Sequence changes in a minibinder against the ribonuclease VapC

The target was VapC, a bacterial ribonuclease that serves as the toxin in VapBC toxin–antitoxin systems. The site was a mostly helical surface with adjoining loops, where exposed hydrophobic side chains lay among acidic and basic ones.

Target sequence: MILLDTCALVFDALAPERLSAEALRAIEEGEENGSLACCDISLWEIAMLVAKGRLDPGTDALSFLKLVLASRVIRPLPITPEIAEISANDALFAHHDPADRIIAATALHHGGPLVTCDQALQTVKGLKIIW

Starting binder, 74 residues: QPRQDDGLSRKELKALMAELRASFYANAGAKYREIAARKGRKATPATIKRFIMRILDDFGNFRAFQDDPLENFD

The two are predicted to dock like this:
């Protein structure tokens, strides 16, 4: 399983030139192997950006999100009780916002690497980053 | 509910994504030109590029209740 954070989802969809070569390779391999995932909270973050007019993807948020998921065969993963507990651990995430905590906790729980451009997540113990 | 992307191949879905991508860049440039005109500023290629990069950076650091960085963009 390769988990995409919110920025990786948006860059892959709308600005793939912003992906590193390593991130793009991981996304392409994960698509081929059926191993691409994201956290449910990233869907909400994107919907909020569209609703607030910060992102205009040329269509409504629902249509955009469905196309993002379908075009790369990305499986959205739920926030489980275990993931919620991991995300609340200040020893891992003292200075991270709620979305970063939940996304990183999802990656830790599933044991897969996280594709992210967020350098702050590189310091999270046990988290494998691709960028 | 079913969408037009139901029953489409992945190749067709990627082509639709590429069309949306082109629209995103066009719409972002048009939005900046409108903002610049209202503020009495010229939209140059450099300022349009900075605006688009700010939109992209906002996705990487999304915080639903923070000030909109695009509202105060120079």
């Amino acid at each position: 399983m390769i988990l995409l954070d919110t920025c990786a989802l948006v860059f892959d969809a709308l600005a793939p030139e912003r992906l590193s070569a390593e991130a793009l390779r991981a996304i392409e391999e994960g698509e081929e192997n059926g191993s691409l995932a994201c956290c449910d909270i990233s869907l909400w973050e994107i919907a909020m950006l569209v609703a607030k007019g910060r992102l205009d993807p040329g269509t409504d948020a629902l249509s955009f999100l469905k196309l993002v998921l379908a075009s790369r065969v990305i499986r959205p993963l739920p926030i489980t009780p275990e993931i919620a507990e991991i995300s609340a651990n200040d020893a891992l995430f003292a200075h991270h916002d709620p979305a970063d905590r939940i996304i990183a906790a999802t990656a830790l729980h599933h044991g897969g690497p996280l594709v992210t451009c967020d350098q702050a997540l590189q310091t999270v113990k046990g988290l494998k980053i691709i960028w | 509910q079913p969408r037009q992307d139901d029953g489409l191949s992945r190749k067709e879905l990627k082509a639709l994504m590429a069309e949306l991508r082109a629209s995103f860049y066009a719409n972002a440039g048009a939005k900046y030109r409108e903002i610049a005109a209202r503020k009495g500023r010229k939209a140059t290629p450099a300022t349009i590029k900075r605006f688009i990069m700010r939109i992209l950076d906002d996705f990487g650091n999304f915080r639903a209740f923070q000030d909109d960085p695009l509202e105060n963009f120079d």

None of these binders was made or assayed, and all structures and outcomes are computed. In the starting model, the binder's first helix lay across target Leu14, Leu55 and Leu67, its second helix met target Phe11, Arg18 and Leu49, and the following loop ran past target Arg54. Each trial altered the best design so far, called the incumbent, and was compared with it. Changes were carried forward only when the variant ranked higher.

Trial 1. R21W replaced a first-helix arginine that hydrogen-bonded to the backbone of target Asp12 and Ala13 and rested against Leu14 and Pro16. The variant's predicted affinity for the target decreased, and the change was dropped. No reliable bound arrangement emerged. Tryptophan is rigid and has only one side-chain hydrogen-bond donor, so it probably could not reproduce arginine's fit against the target backbone.

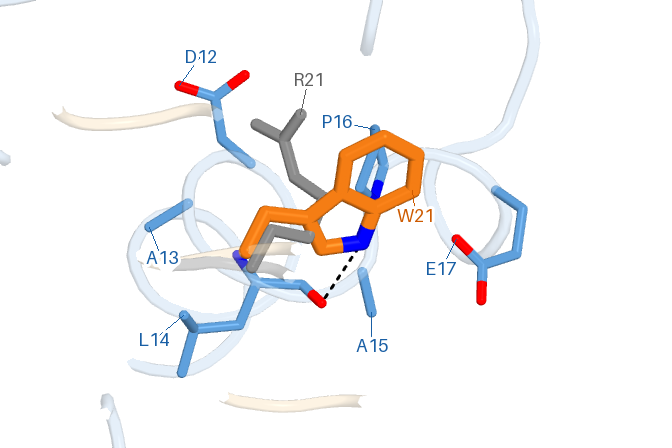
R21W beside target Asp12 through Glu17, with the old side chain in gray, the new one in orange and target residues in blue. These views use one predicted model apiece and draw its polar contacts as dashes; the text follows the consensus of the predictions, so the two can differ.

Trial 2. D68N altered a C-terminal loop aspartate that formed a salt bridge with target Arg54. For the binder carrying it, modelled association was on par with the incumbent, which stayed. Asn68 still lay against target Arg54 without the charge pairing, and binder Gln66 lost its backbone hydrogen bond to that arginine. Both interactions appeared dispensable, perhaps because water competes for polar groups here.

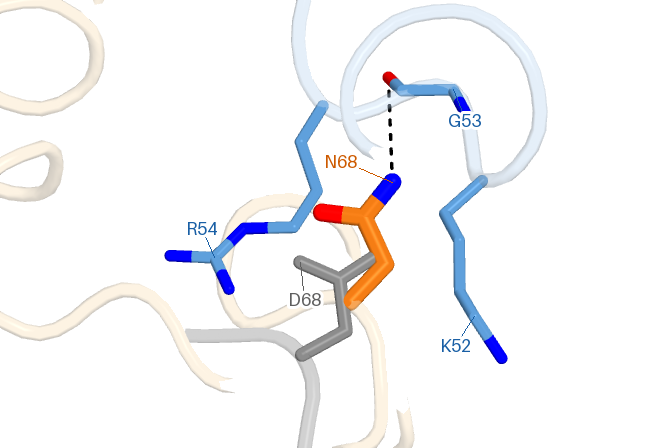
D68N with target Lys52, Gly53 and Arg54.

Trial 3. F24H in the first helix was combined with L56V, D57E and G60E in the second. Phe24 had contacted target Leu14 and Leu55, and Leu56 target Phe11, Ala15 and Arg18. Asp57 had paired with target Arg18, while Gly60 grazed target Cys7. In short, binding was predicted to be worse, and the set was discarded. The variant could not be placed on the target with confidence. Making one hydrophobic contact polar and shrinking another may have contributed, but no change was isolated.

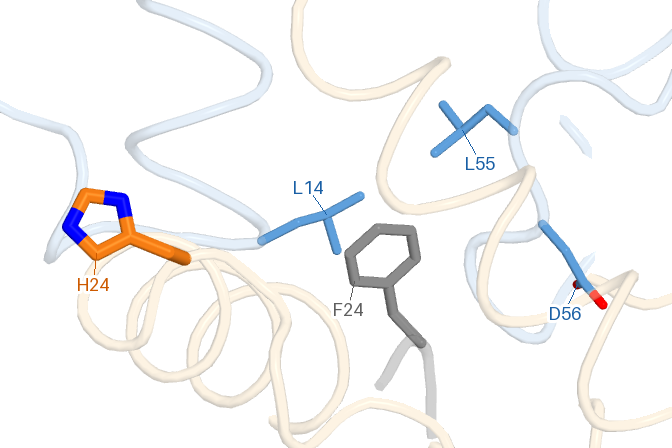
F24H, laid onto the earlier design's pose, with target Leu14, Leu55 and Asp56.

Trial 4. The binder was changed by M17R and I55L. Met17, in the first helix, had lain against target Ala13, Leu67 and Val68, whereas Ile55, in the second, hardly reached target Arg54. No net effect on computed binding followed, and neither change was kept. Arg17 formed a salt bridge with target Asp12 and hydrogen bonds to its backbone and to Ser71, but left Val68 and approached the like charge of target Arg72. These gains and costs plausibly cancelled. Leu55 remained peripheral.

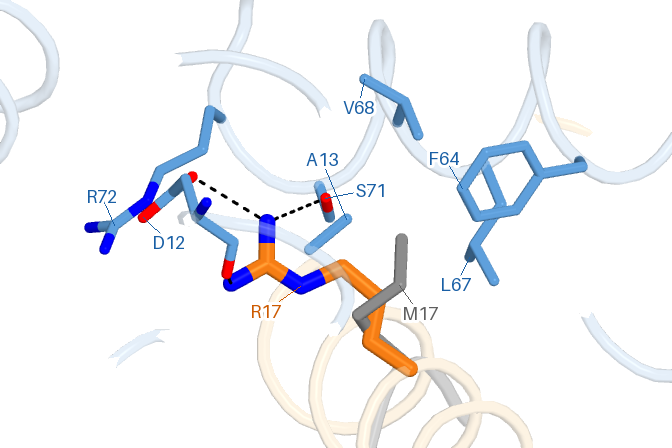
M17R among target Asp12, Ala13, Leu67, Val68, Ser71 and Arg72.

Trial 5. I55F and D57E in the second helix accompanied R63K and D67Q in the following loop. Asp57 and Arg63 had formed salt bridges with target Arg18 and Asp97, respectively. Ile55 had skimmed target Arg54, to which the backbone of binder Asp67 was hydrogen-bonded. The variant's predicted affinity decreased, and it was set aside. The model gave no dependable complex from which to read a cause. Altered side-chain reach may have disturbed the salt bridges, although D57E, shared with trial 3, was not examined alone.

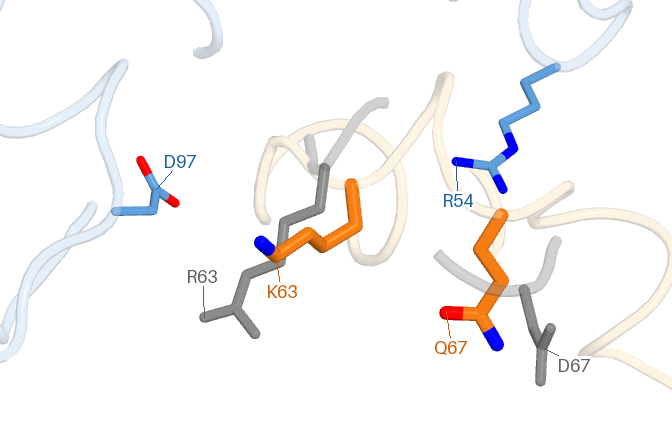
R63K and D67Q, laid onto the earlier design's pose, with target Arg54 and Asp97.

Trial 6. D5V and F62K altered loops at opposite ends of the binder. Asp5 had only brushed target Ala70, and Phe62 had leaned on target Leu49. Modelled association was strongly favored over the incumbent, and both changes were carried forward. Val5 settled against target Ser63, Lys66 and Leu67, while the binder's first three residues gained contacts with target Thr59, Asp60 and Ser63. Lys62 formed salt bridges with target Glu45 and Asp100. Valine probably anchored the N-terminal tail, and lysine's positive charge appeared to suit the acidic patch, but their shares could not be separated.

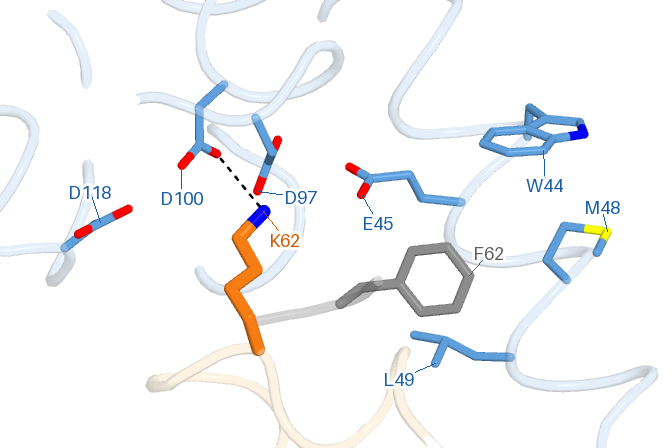
F62K with target Glu45, Leu49, Asp97, Asp100 and Asp118.

Trial 7. F59I replaced a second-helix phenylalanine that contacted target Val10, Leu49 and Leu55. The prediction, in brief, was better binding, and the variant became the incumbent. Ile59 retained target Val10 and Leu49 and, in this model, exchanged Leu55 for Cys7. Because the change came alone, the gain belonged to it. A compact, branched side chain seemed to fit this hydrophobic patch better than a flat ring.

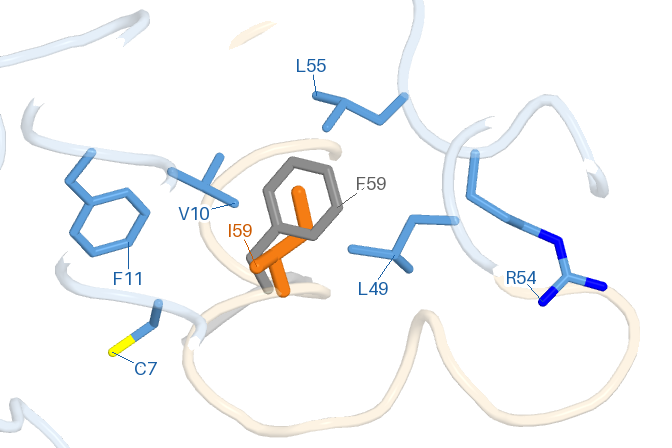
F59I among target Cys7, Val10, Phe11, Leu49 and Leu55.

Trial 8. The binder received L20V in the first helix and M53A, L56F and G60E in the second. Leu20 had touched target Thr59 and Leu67, and Leu56 target Phe11, Ala15 and Arg18, while Met53 and Gly60 made only marginal contact. Computed binding was enhanced, and all four changes were retained. Val20 met target Pro57, Phe64 and Leu67, the Ala53 backbone hydrogen-bonded to target Arg18, and Phe56 additionally reached target Val10 and Leu14. Glu60 lay along target Cys7, Phe11 and Cys117 and formed a salt bridge with Arg18. Fuller coverage and charge pairing may explain the gain, though no single change could be credited. G60E had also appeared in trial 3, so a losing set need not rule out each of its members.

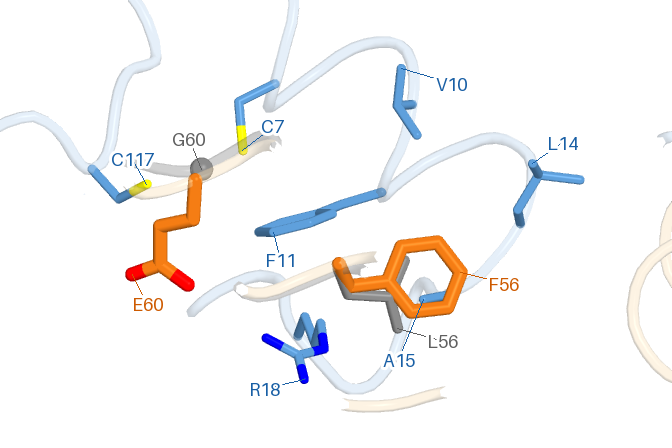
L56F and G60E with target Cys7, Val10, Phe11, Leu14, Arg18 and Cys117.

Trial 9. Q1S, V20Y, N27Y and D67Y were introduced together. In the first helix, Val20 had sat against target Pro57, Phe64 and Leu67, and Asn27 had hydrogen-bonded to the side chain and backbone of target Asp56. Asp67 had a backbone hydrogen bond to target Lys52 and a salt bridge with Arg54, while Gln1 was scarcely engaged. Predicted affinity decreased sharply, and the incumbent stood. Tyr27 and Tyr67 lost those polar interactions, Tyr20 traded target Pro57 for Thr59, and Ser1 had no stable contact. Binder Phe24 also lost target Leu55. Crowding along the first helix and the missing hydrogen bonds were plausible causes.

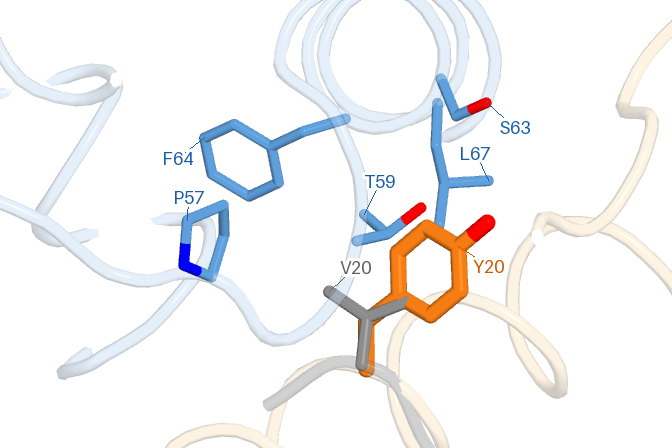
V20Y with target Pro57, Thr59, Ser63, Phe64 and Leu67.

Trial 10. D67Y alone replaced the loop aspartate that engaged target Lys52 and Arg54. Modelled association was level with the incumbent, so the change was not adopted. Tyr67 made only glancing contact with target Arg54. The aspartate's interactions therefore seemed to matter little, which pointed to the other changes, or their combination, as the source of the loss in trial 9.

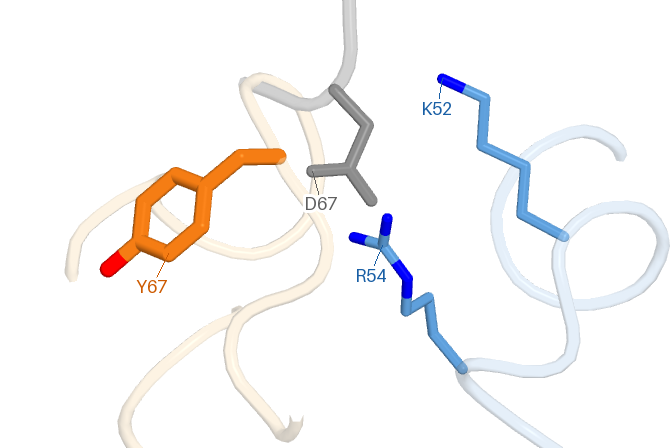
D67Y with target Lys52 and Arg54.

Trial 11. Q1S was paired with D67N. Gln1 had hovered by target Gly58, Thr59 and Asp60, and Asp67 had engaged target Lys52 and Arg54. The prediction amounted to no change in binding, and the incumbent remained. Ser1 and Asn67 made little contact, while the backbones of binder Ala64 and Gln66 gained hydrogen bonds to target Arg54, possibly in compensation. This left V20Y and N27Y as the likeliest causes in trial 9.

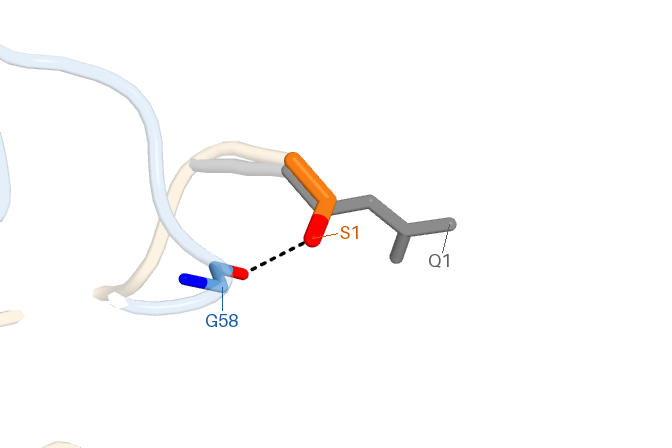
Q1S beside target Gly58.

Trial 12. The binder was changed by P2K in the tail and F56L in the second helix. Pro2 had lightly touched target Asp60 and Ser63, and Phe56 had covered target Val10, Phe11, Leu14, Ala15 and Arg18. There was no net effect on predicted binding, and both changes were dropped. Lys2 stayed marginal, and Leu56 gave up target Val10 and Leu14. Binder Gln1 and Tyr25 gained hydrogen bonds to target Asp60 and Glu17, respectively. Either the ring's extra reach added little or these bonds offset its loss.

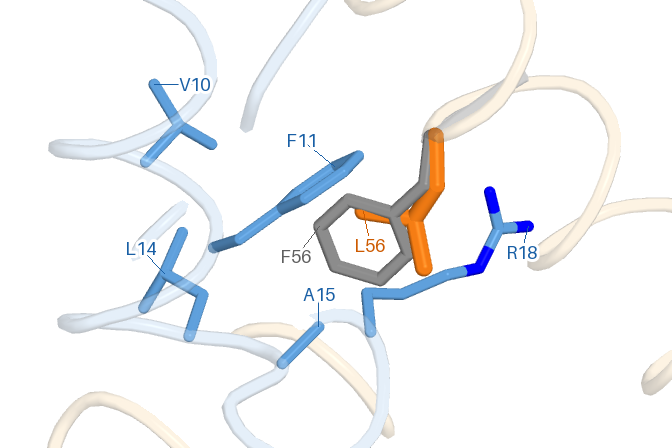
F56L with target Val10, Phe11, Leu14, Ala15 and Arg18.

Trial 13. V5M and K62H in the loops accompanied L13K and M17I in the first helix. Val5 had contacted target Lys66 and Leu67, Leu13 target Ala70 and Ser71, and Met17 target Ala13, Leu67 and Val68. Lys62 had paired with target Asp100. The variant's computed affinity decreased, and it was rejected. Met5, Lys13 and Ile17 kept their predecessors' partners, but His62 replaced the salt bridge with hydrogen bonds to target Asp97, Asp100 and Asp118. The tail also lost polar links to target Ser63 and Lys66. Histidine's weaker charge, a new charge at position 13 or the altered tail could each have contributed.

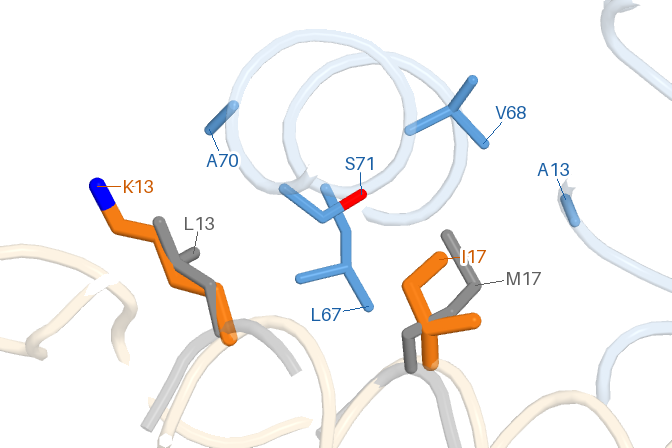
M17I and L13K with target Ala13, Leu67, Val68, Ala70 and Ser71.

Trial 14. Q1R replaced the terminal glutamine that skirted target Gly58, Thr59 and Asp60. For this binder, predicted association matched the incumbent, which was retained. Arg1 hydrogen-bonded to the backbone of target Gly58, while binder Arg10 lost contact with target Val73. A bond at an exposed, presumably mobile chain end was probably worth little.

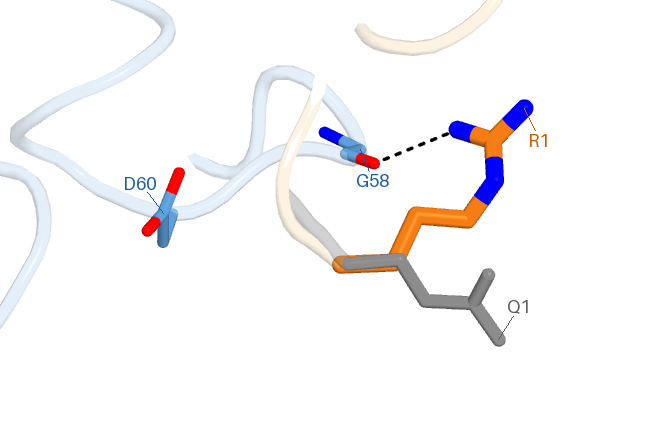
Q1R with target Gly58 and Asp60.

Trial 15. P2K, R3L, F56L and D67T were combined. In the tail, Pro2 had been near target Asp60, and Arg3 had touched target Thr59 and bonded through its backbone to Ser63. Phe56 had covered the patch around target Phe11, and Asp67 had engaged target Lys52 and Arg54. Overall, no change in binding was expected, and nothing was carried forward. Lys2 formed a salt bridge with target Asp60, while Leu56 and Thr67 made less contact than their predecessors. Leu3 preserved the backbone bond, which apparently did not require an arginine side chain.

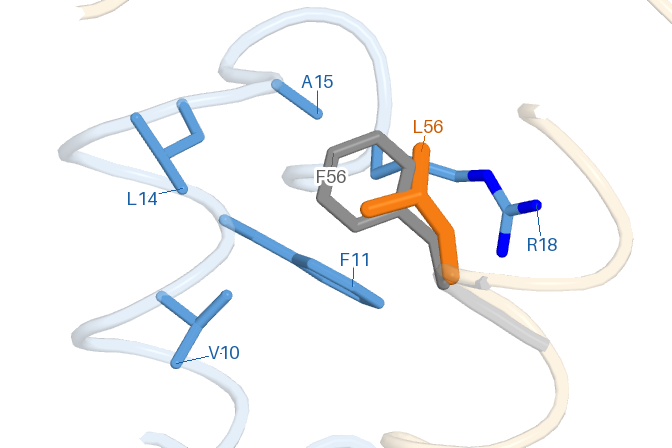
F56L beside target Val10, Phe11, Leu14, Ala15 and Arg18.

Trial 16. The binder was changed by L13N, at a first-helix leucine that rested on target Ala70 and Ser71. Predicted binding was impaired, and leucine was kept. Asn13 touched the same residues and also target Leu67, so lost contacts did not explain the result. Burying an amide without a hydrogen-bond partner, or asparagine's low helix propensity, may have been responsible. A preference for a nonpolar residue here would also fit trial 13, which included L13K.

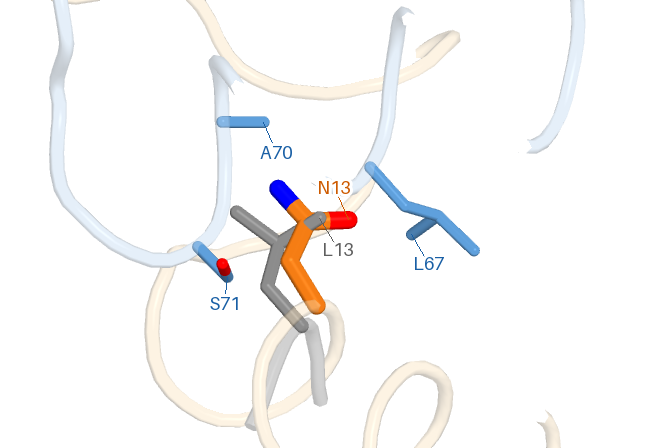
L13N with target Leu67, Ala70 and Ser71.

Trial 17. P2K and D6E in the tail joined K31E in the first helix and F56L in the second. Pro2 had grazed target Asp60 and Ser63, Asp6 had paired with target Lys66, Lys31 had bonded to the backbone of target Gly53, and Phe56 had spanned the target's Phe11 patch. Modelled affinity was maintained, leaving the incumbent in place. Glu6 preserved the salt bridge, Glu31 had no lasting contact, and Lys2 and Leu56 behaved as in trial 12. The Lys31 hydrogen bond thus seemed nonessential in this combination.

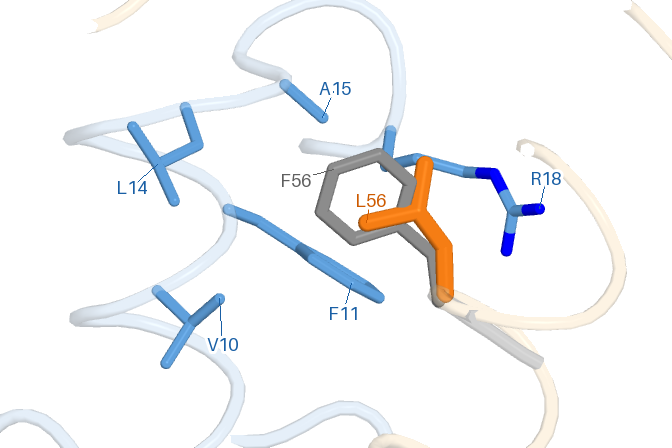
F56L among target Val10, Phe11, Leu14, Ala15 and Arg18.

Trial 18. D67N neutralized the loop aspartate that engaged target Lys52 and Arg54. In short, binding was predicted to stay about the same, and the change was not kept. Asn67 scarcely reached target Arg54, which instead hydrogen-bonded to the backbone of binder Ala64. As in trial 10, the salt bridge appeared expendable.

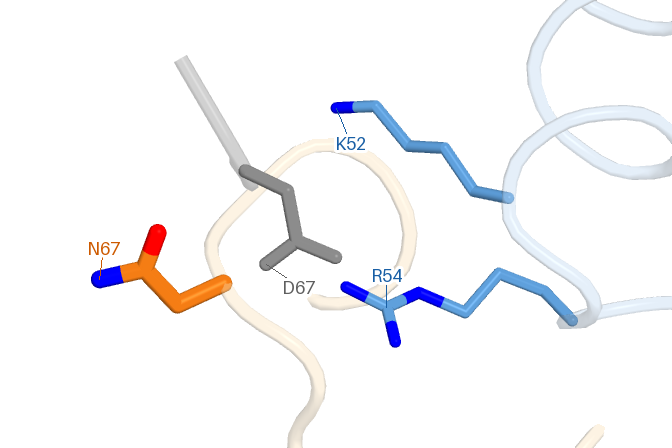
D67N with target Lys52 and Arg54.

The best design overall was that of trial 8, which carried D5V, L20V, M53A, L56F, F59I, G60E and F62K. Its predicted binding was far better than that of the starting design, and its interface was modelled with confidence.

Final sequence: QPRQVDGLSRKELKALMAEVRASFYANAGAKYREIAARKGRKATPATIKRFIARIFDDIENKRAFQDDPLENFD

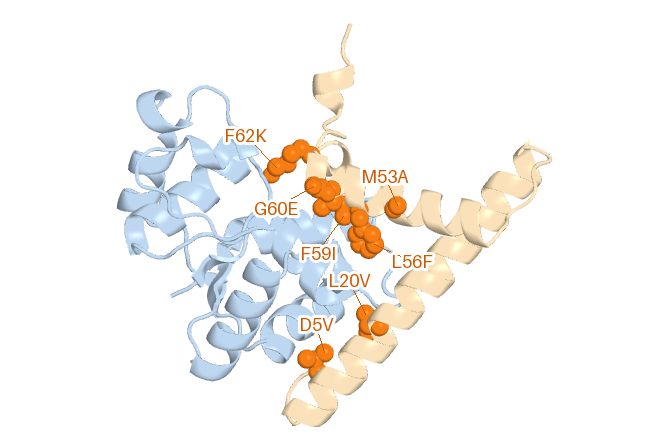
The whole final complex, with the target in pale blue, the binder in pale orange and side chains that differ from the start as orange spheres.

Taken together, the predictions favored a nonpolar face on the binder's first helix. Leu13, Met17, Val20 and Phe24 covered the target from Ala70 and Leu67 across to Leu14 and Leu55, flanked by binder Arg21 and by Asn27, which hydrogen-bonded to target Asp56. On the second helix, they favored isoleucine over phenylalanine at position 59 and accepted either leucine or phenylalanine at 56, with Asp57 and Glu60 facing target Arg18. Valine at binder position 5, against target Leu67, and lysine at 62, by the target's acidic patch, were strongly favored as a pair. Binder positions 1, 2, 3, 67 and 68 tolerated the substitutions seen in neutral trials without offering a gain. The clearest things to avoid were tryptophan at 21 and asparagine at 13. Evidence from combined changes also argued against bulky aromatics at 20 and 27 and, less firmly, against histidine at 24 or 62.